# Minibinder design against a bacterial DUF4304 domain-containing protein

Target sequence: MSDYTEEIHVVGNHLESLVAEWYELQGYFIRRNVKVGKRPRGGYECELDVVGFHPEQRSLVQIEPSLDAHTWTKREARYSKKFEAGRKYIPGLFPSMAIPEEAIDQIALFVYGGKSRDCIAGGRVILIRDFMEEIRAGIRDRRVARAAIPERFPLLRTLQFAAEYWERQEPR

Starting binder: HRRRRRRRDRRRRRRRRRRSALQLLAEIFRYFLRAIEKFLRAHGGDDDDDVDIFRRTRRMVRKALRAIRKIIRRL

Predicted structure:
Amino acid sequence: MSDYTEEIHVVGNHLESLVAEWYELQGYFIRRNVKVGKRPRGGYECELDVVGFHPEQRSLVQIEPSLDAHTWTKREARYSKKFEAGRKYIPGLFPSMAIPEEAIDQIALFVYGGKSRDCIAGGRVILIRDFMEEIRAGIRDRRVARAAIPERFPLLRTLQFAAEYWERQEPR
Amino acid sequence: HRRRRRRRDRRRRRRRRRRSALQLLAEIFRYFLRAIEKFLRAHGGDDDDDVDIFRRTRRMVRKALRAIRKIIRRL
């Protein structure tokens, strides 16, 4: 293994942690690194990065964050495999839900984005800048003293504190 | 033949795009780090549950930021 394979995993894990915290705060039960399509000779057809289930909304989500800066053509090929596997295998992970495969919210989260593109491989495209703004908007009115984000979400607690402390100290 | 030049140019463009993506992510993590350090300067001497949380988070974010820098150095 090359030396920076470990570094890529460290960075990717932190991005996935932020995604998981955000969806768990919204009421999703999250599973990470879900291997699907077990082969008879060993191995799996695909690994899904983040899979979420919201029991009250009865909704399923699949989030595939990526650090890549590939062309949209290469991204399309990769995400076709990820999202096809998700549509095929995710319903079986929640059999009592009876949610149709087309109702799974499939999200490609990119750090680097060129021209605006809303869709890839049947899923939604979200860029990290827009994702960070979604989180910021969602926690903007949560005051630390009244609606503290739980301790199990340290990245979101950091953002809540920054919003409270920096916004109160900077003119608007 | 011009095929070798085209392959070299595509590889160079790919590396530049990856570097830019990692630099953006580093900016986000630096924002987290600045927020944590501001808290710890104001409250770090206190017996406060959040102090321990933010110290652990600081270590995590520093580790991720070091990893990004190491990847960028090799591009």
């Amino acid at each position: 293994m090359s030396d920076y394979t470990e570094e890529i995993h460290v960075v990717g894990n932190h991005l996935e942690s932020l995604v998981a915290e955000w969806y768990e705060l919204q009421g999703y039960f999250i599973r990470r690194n879900v291997k699907v399509g077990k082969r008879p000779r060993g191995g799996y057809e695909c690994e899904l990065d983040v899979v979420g289930f919201h029991p009250e909304q009865r909704s399923l989500v699949q989030i595939e964050p990526s650090l890549d800066a590939h062309t949209w053509t290469k991204r399309e090929a990769r995400y076709s495999k990820k999202f096809e596997a998700g549509r095929k295998y995710i319903p079986g992970l929640f059999p009592s839900m009876a949610i149709p495969e087309e109702a799974i919210d499939q999200i490609a989260l990119f750090v680097y984005g060129g021209k605006s593109r809303d869709c890839i491989a049947g899923g939604r495209v979200i860029l990290i800048r827009d994702f960070m703004e979604e989180i910021r908007a969602g926690i903007r009115d949560r005051r630390v003293a009244r609606a503290a984000i739980p301790e199990r979400f340290p990245l979101l607690r950091t953002l809540q504190f920054a919003a409270e402390y920096w916004e109160r100290q900077e003119p608007r | 033949h011009r095929r070798r030049r085209r392959r070299r140019d595509r590889r160079r463009r790919r590396r530049r795009r990856r570097r830019s993506a990692l630099q953006l992510l580093a900016e986000i993590f630096r924002y987290f780090l600045r927020a944590i350090e501001k808290f710890l300067r104001a409250h770090g001497g206190d017996d406060d549950d959040d102090v321990d949380i933010f110290r652990r988070t600081r270590r995590m974010v520093r580790k991720a930021l070091r990893a990004i820098r190491k990847i960028i150095r090799r591009l």

Nothing here was measured: all structures and all changes in binding are a model's predictions.

## Trial 1: Leu25Tyr+Ile68Phe

Leu25Tyr+Ile68Phe sent predicted affinity sharply down. Leu25, in the binder's first helix, had packed against target Val11 and Val111, and Ile68, in the second helix, against Val11. With both replaced by aromatics, the binder could not be placed reliably. Neither swap could be blamed alone, and the starting sequence remained the working design, the best so far.

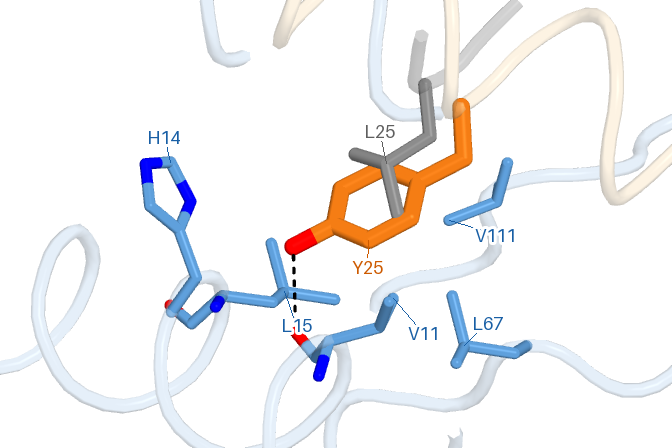
Leu25Tyr near target Val11, His14, Leu15, Leu67 and Val111, with the old side chain gray, the new one orange and target residues blue. In every panel, a dashed line is a polar contact in that particular model; the text goes by what most predictions agree on, which may be fewer bonds.

## Trial 2: Ile68Phe

Ile68Phe on its own also caused a large fall in predicted affinity. The isoleucine had rested on target Val11, while the phenylalanine variant gave no trustworthy complex to explain the loss. The swap was dropped.

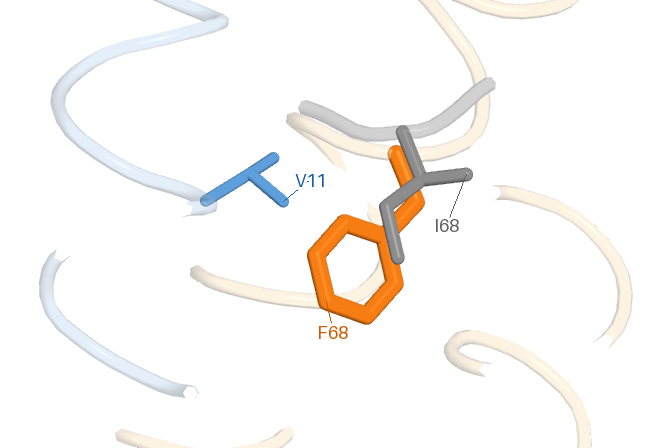
Ile68Phe beside target Val11.

## Trial 3: Ile36Tyr

Predicted affinity fell steeply with Ile36Tyr. Ile36, in the first helix, had lain against target Thr158. A longer, more polar ring may have fitted that spot poorly, though the modelled pose was too uncertain to show it. Isoleucine stayed.

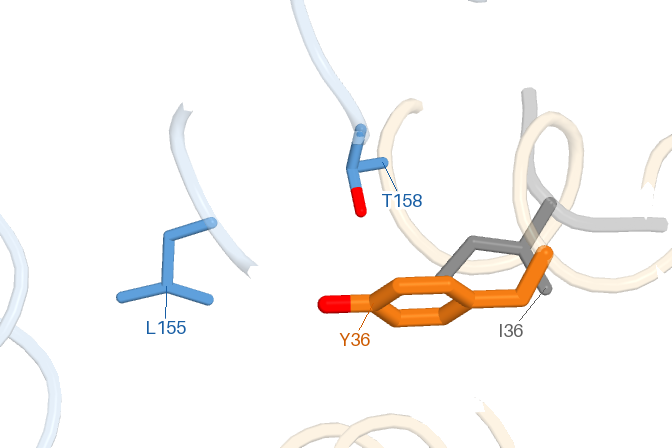
Ile36Tyr with target Leu155 and Thr158.

## Trial 4: Tyr31Arg

Tyr31Arg lowered predicted affinity greatly and was discarded. The first-helix tyrosine had covered target Leu159, Ala162 and Trp166, and the arginine variant had no dependable pose. A flexible, charged side chain was probably a poor substitute for a ring on this hydrophobic patch.

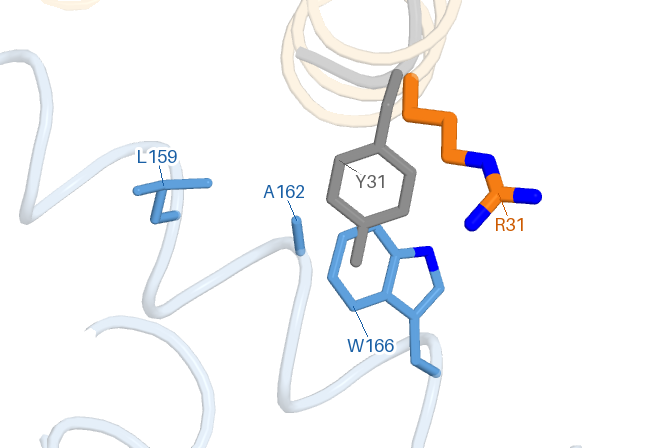
Tyr31Arg with target Leu159, Ala162 and Trp166.

## Trial 5: Ile36Thr+Ile71Trp

With Ile36Thr+Ile71Trp, predicted affinity dropped a long way. Thr36 still touched target Thr158. In the second helix, Ile71 had packed on target Glu7 and Ile8; tryptophan kept Ile8, reached Leu67 and Tyr4, and hydrogen-bonded to Tyr4. However, binder Ser20 lost target Tyr112, and binder Phe32 lost target Met132. The larger ring may have shifted the binder, but the two effects could not be separated, and neither swap was kept.

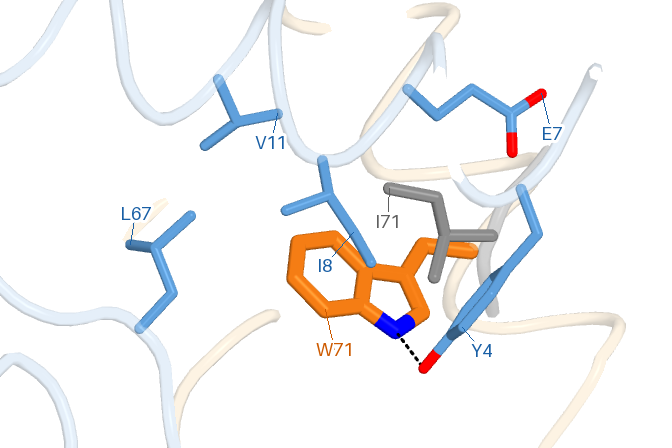
Ile71Trp among target Tyr4, Glu7, Ile8, Val11 and Leu67.

## Trial 6: Ala21Tyr

Ala21Tyr produced a large fall in predicted affinity. The alanine's methyl group had sat against target Val111 and Tyr112, and with tyrosine the binder's position became uncertain. The first helix likely ran too close to this target loop to admit a ring, so alanine was retained.

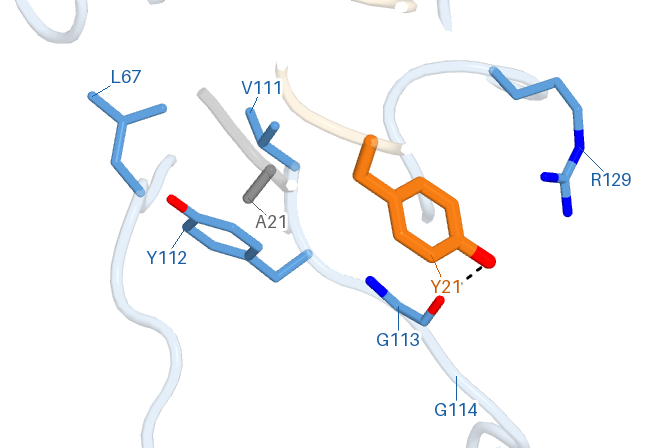
Ala21Tyr near target Leu67, Val111, Tyr112 and Arg129.

## Trial 7: Arg18Leu

Arg18Leu raised predicted affinity and entered the working design. The first-helix arginine had only grazed target Ile8 and Ala69, and leucine was similarly marginal against Tyr4, Leu67 and Ala69. Binder Arg74 also lost its packing on target Tyr4. The contacts did not explain the gain, although removing a charge beside these largely nonpolar residues may have helped.

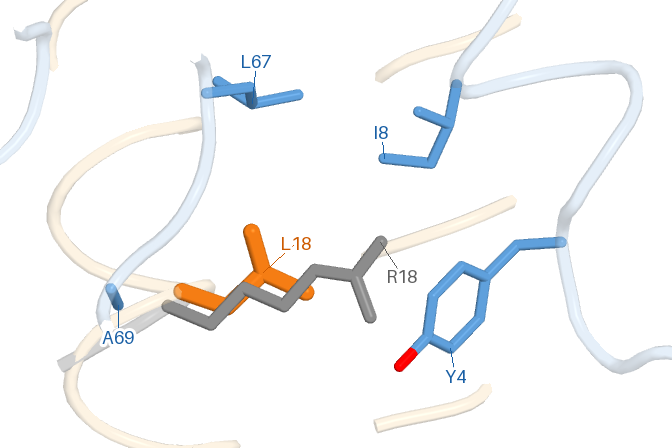
Arg18Leu with target Tyr4, Ile8, Leu67 and Ala69.

## Trial 8: Leu22Tyr+Ala35Asp

Predicted affinity plunged with Leu22Tyr+Ala35Asp, and both first-helix swaps were rejected. Leu22 had made no consistent target contact, whereas Ala35 had nestled against target Ala162 and Trp166. Burying a carboxylate there would plausibly be costly, but with no reliable pose and two simultaneous swaps, the cause remained open.

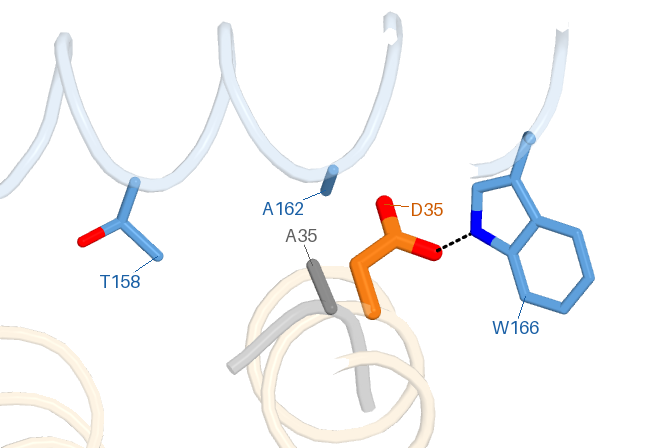
Ala35Asp beside target Thr158, Ala162 and Trp166.

## Trial 9: Leu75Val

Leu75Val brought predicted affinity far below that of the working design. Leucine, the binder's last residue, had packed on target Tyr4, while valine made no lasting contact. The shorter side chain apparently could not reach the ring, and leucine stayed.

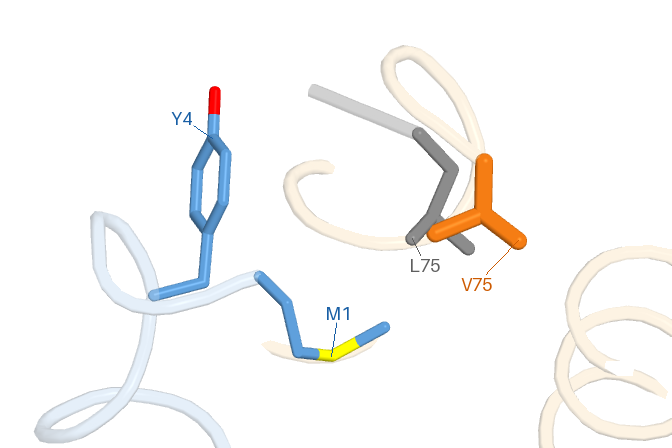
Leu75Val near target Met1 and Tyr4.

## Trial 10: Leu22Ser+Lys70Arg

A steep fall in predicted affinity followed Leu22Ser+Lys70Arg. Binder Leu22 had lacked a regular target partner, and Lys70, in the second helix, had packed and formed a salt bridge with target Glu7. Arginine preserved the charge, yet no credible complex emerged. Serine may have weakened the binder's own helix, but the contacts did not settle this. The pair was set aside.

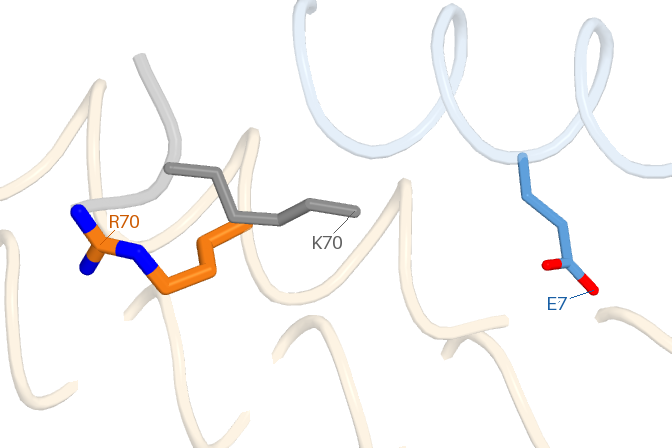
Lys70Arg beside target Glu7.

## Trial 11: Ile68Leu

Predicted affinity fell with Ile68Leu, so isoleucine remained. Both isomers packed on target Val11, but contacts moved elsewhere. Binder Leu18, Thr57 and Arg74 gained target Ala69, Pro154 and Tyr4, respectively. Meanwhile, binder Arg17 lost its hydrogen bond to the target's Ala69 backbone, and binder Leu24 and Ile28 both left target Ile128. Those first-helix losses may have outweighed the gains.

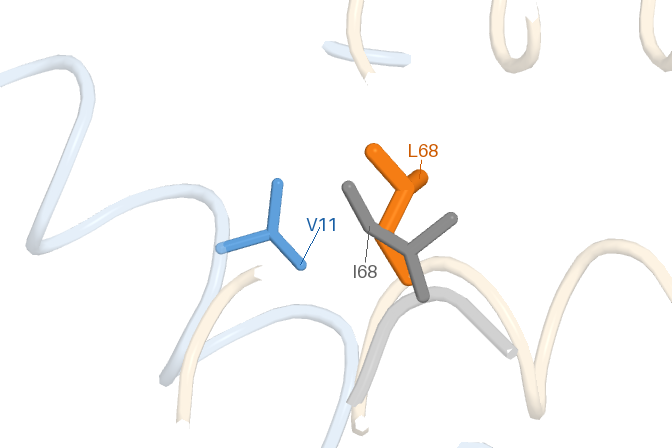
Ile68Leu against target Val11.

## Trial 12: Arg11Met

Arg11Met left predicted affinity essentially unchanged and was not adopted. Neither side chain held a contact with the target from this early first-helix position. Binder Tyr31 gained a hydrogen bond to target Glu167, and binder Arg74 gained packing and a backbone hydrogen bond with target Tyr4, to no evident benefit.

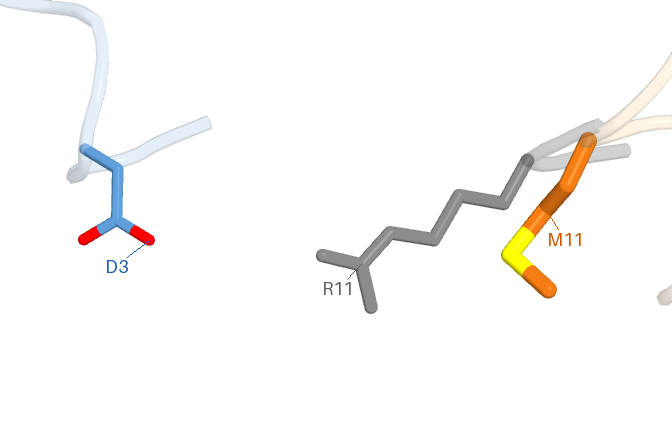
Arg11Met near target Asp3.

## Trial 13: Ser20Gly

Ser20Gly caused predicted affinity to fall heavily. Serine had touched target Tyr112, and glycine lost that contact; its flexibility may also have destabilized the first helix. New contacts from binder Tyr31 to target Glu167 and binder Arg74 to target Tyr4 did not compensate. Serine was kept.

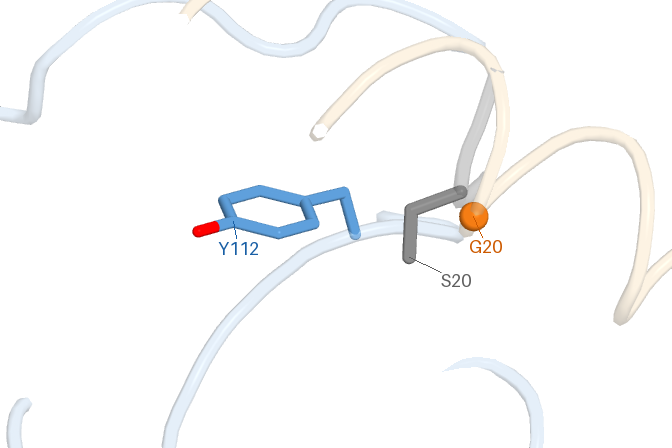
Ser20Gly beside target Tyr112.

## Trial 14: Ile53Phe

Predicted affinity rose with Ile53Phe, which joined Arg18Leu in the working design. Ile53, in the second helix, had been packing only on target Glu151; phenylalanine also covered Pro154 and Arg157. A flat ring suits proline and the long arginine side chain, which probably contributed.

Nearby, binder Arg56 formed a salt bridge with target Glu151, binder Asp49 no longer sat close to that like charge, and binder Thr57 met target Pro154. Binder Tyr31 also hydrogen-bonded to target Glu167. Binder Leu25 and Phe54 gave up target Val111 and Arg157, respectively.

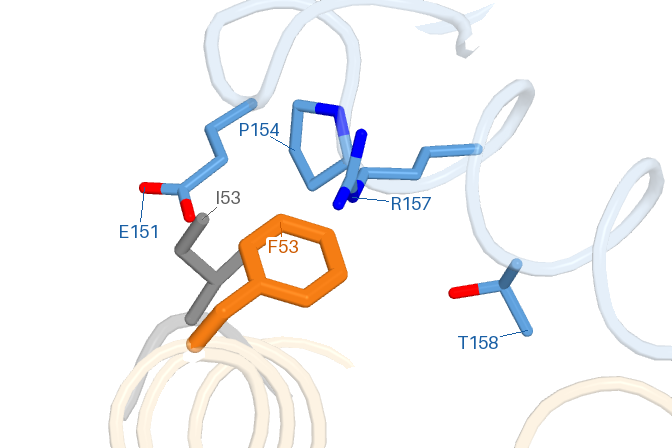
Ile53Phe with target Glu151, Pro154, Arg157 and Thr158.

## Trial 15: Ile68Phe

Ile68Phe, now on the updated working design, left predicted affinity about level. The ring kept isoleucine's contact with target Val11 and added His14. Binder Arg17 and Ile71 gained packing on target Ala69 and Val11, respectively, while losses included binder Glu27's salt bridge to target Arg129 and binder Met60's backbone hydrogen bond to target His14. The contrast with trial 2 suggested that tolerance for this ring depended on the rest of the binder. It was not carried forward.

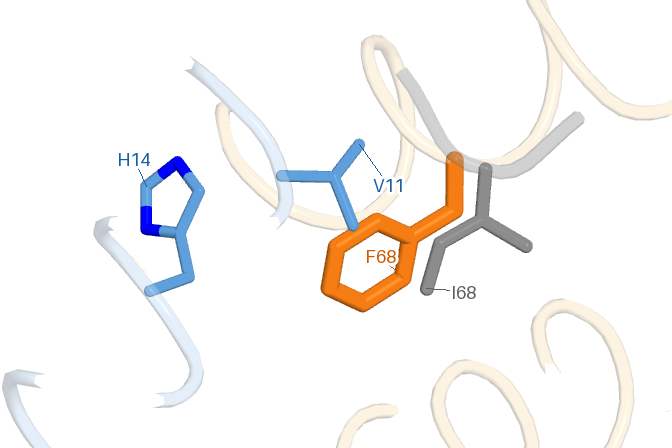
Ile68Phe with target Val11 and His14.

## Trial 16: Arg74Ala

Arg74Ala made little difference to predicted affinity. Near the end of the second helix, arginine had packed on target Asp3 and Tyr4, and alanine retained only Tyr4. The long charged side chain therefore seemed dispensable, though the working design kept it.

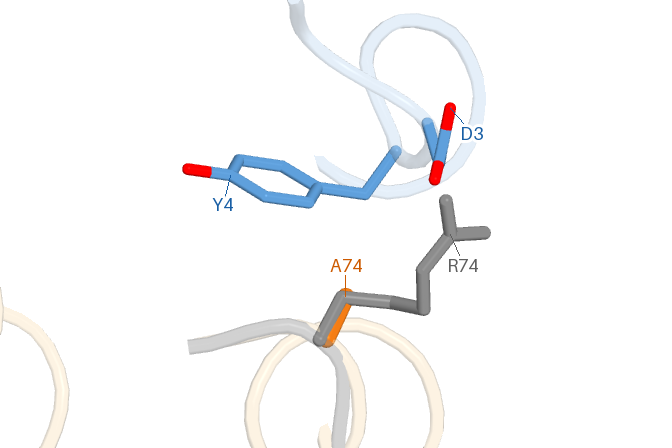
Arg74Ala beside target Asp3 and Tyr4.

## Trial 17: Phe32Met+Ala67Asp

Phe32Met+Ala67Asp lifted predicted affinity, and both swaps entered the working design. In the first helix, methionine preserved phenylalanine's hydrophobic packing on target Leu155, Thr158 and Leu159. In the second, Ala67 had touched target Glu7 and Val10; aspartate kept Val10 and reached His14, forming a hydrogen bond well suited to a carboxylate.

Binder Ala35 and Ile71 gained target Ala162 and Val11, respectively. Binder Met60 lost its hydrogen bond to target His14, and binder Lys63 and Lys70 lost packing on target Val10 and Glu7. Either swap, or both, could have supplied the gain.

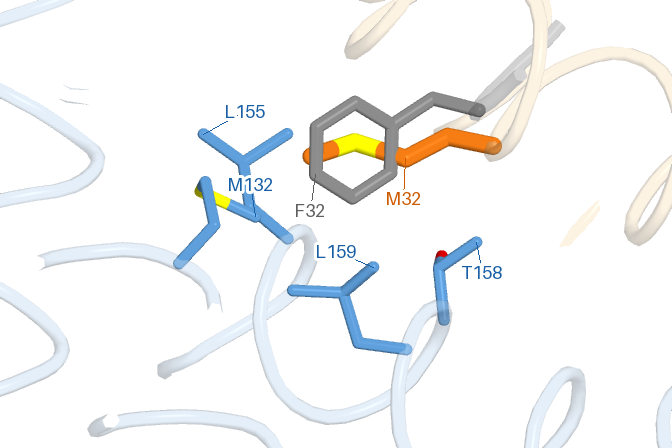
Phe32Met among target Met132, Leu155, Thr158 and Leu159.

## Trial 18: Ile36Tyr

Ile36Tyr again drove predicted affinity far down and was rejected. Tyrosine kept isoleucine's packing on target Thr158 and added a hydrogen bond to it, but binder Phe54 lost its contact with that threonine. The ring may have crowded out its neighbor, costing more than the new bond provided.

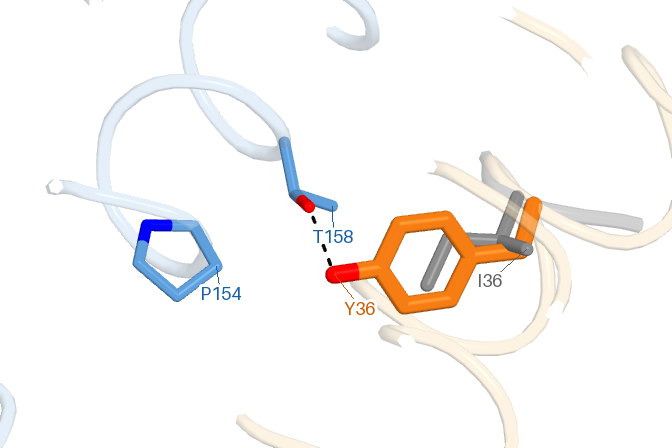
Ile36Tyr near target Pro154 and Thr158.

## The final design

The best design came from trial 17 and carried Arg18Leu+Phe32Met+Ile53Phe+Ala67Asp. Its predicted affinity was far above the starting binder's, and its interface was modelled with confidence.

Final binder: HRRRRRRRDRRRRRRRRLRSALQLLAEIFRYMLRAIEKFLRAHGGDDDDDVDFFRRTRRMVRKALRDIRKIIRRL

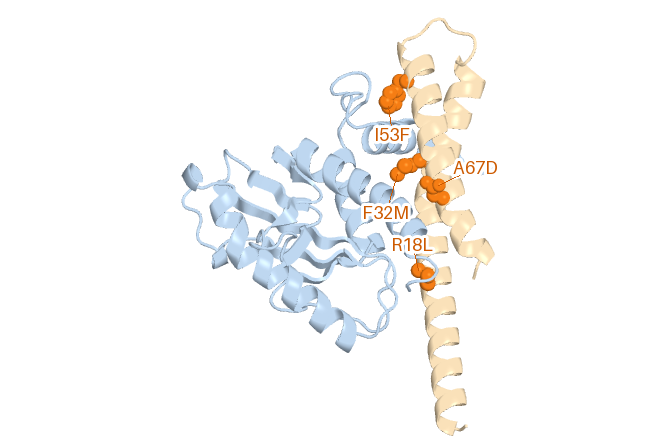
The final complex, with the target pale blue, the binder pale orange and side chains that differ from the start as orange spheres.

## What this target wants from a binder

The predictions favored close, mostly nonpolar packing along the first helix. Binder Ala21 lay against target Val111 and Tyr112, and binder Leu24 and Ile28 against target Ile128. Binder Tyr31, Met32, Ala35 and Ile36 covered the target helix bearing Thr158, Leu159, Ala162 and Trp166. This face appeared to want a small residue at 21, a ring at 31 and a compact hydrophobe at 36, with leucine preferred over arginine at peripheral position 18.

On the second helix, the predictions favored phenylalanine at 53 over target Pro154 and Arg157, and isoleucine at 68 against target Val11. Terminal leucine at 75 reached target Tyr4. Binder Asp50 and Arg56 paired with target Arg157 and Glu151, respectively, though neither was swapped. Binder Asp67 bonded to target His14, but was only tested together with Met32.

The predictions argued against tyrosine at binder positions 21 and 36, arginine at 31, glycine at 20, leucine at 68 and valine at 75. Aspartate at 35 and tryptophan at 71 remained suspect only as members of pairs. Swaps at 11 and 74 mattered little, and an extra hydrogen bond was no assurance of higher predicted affinity when packing was lost elsewhere.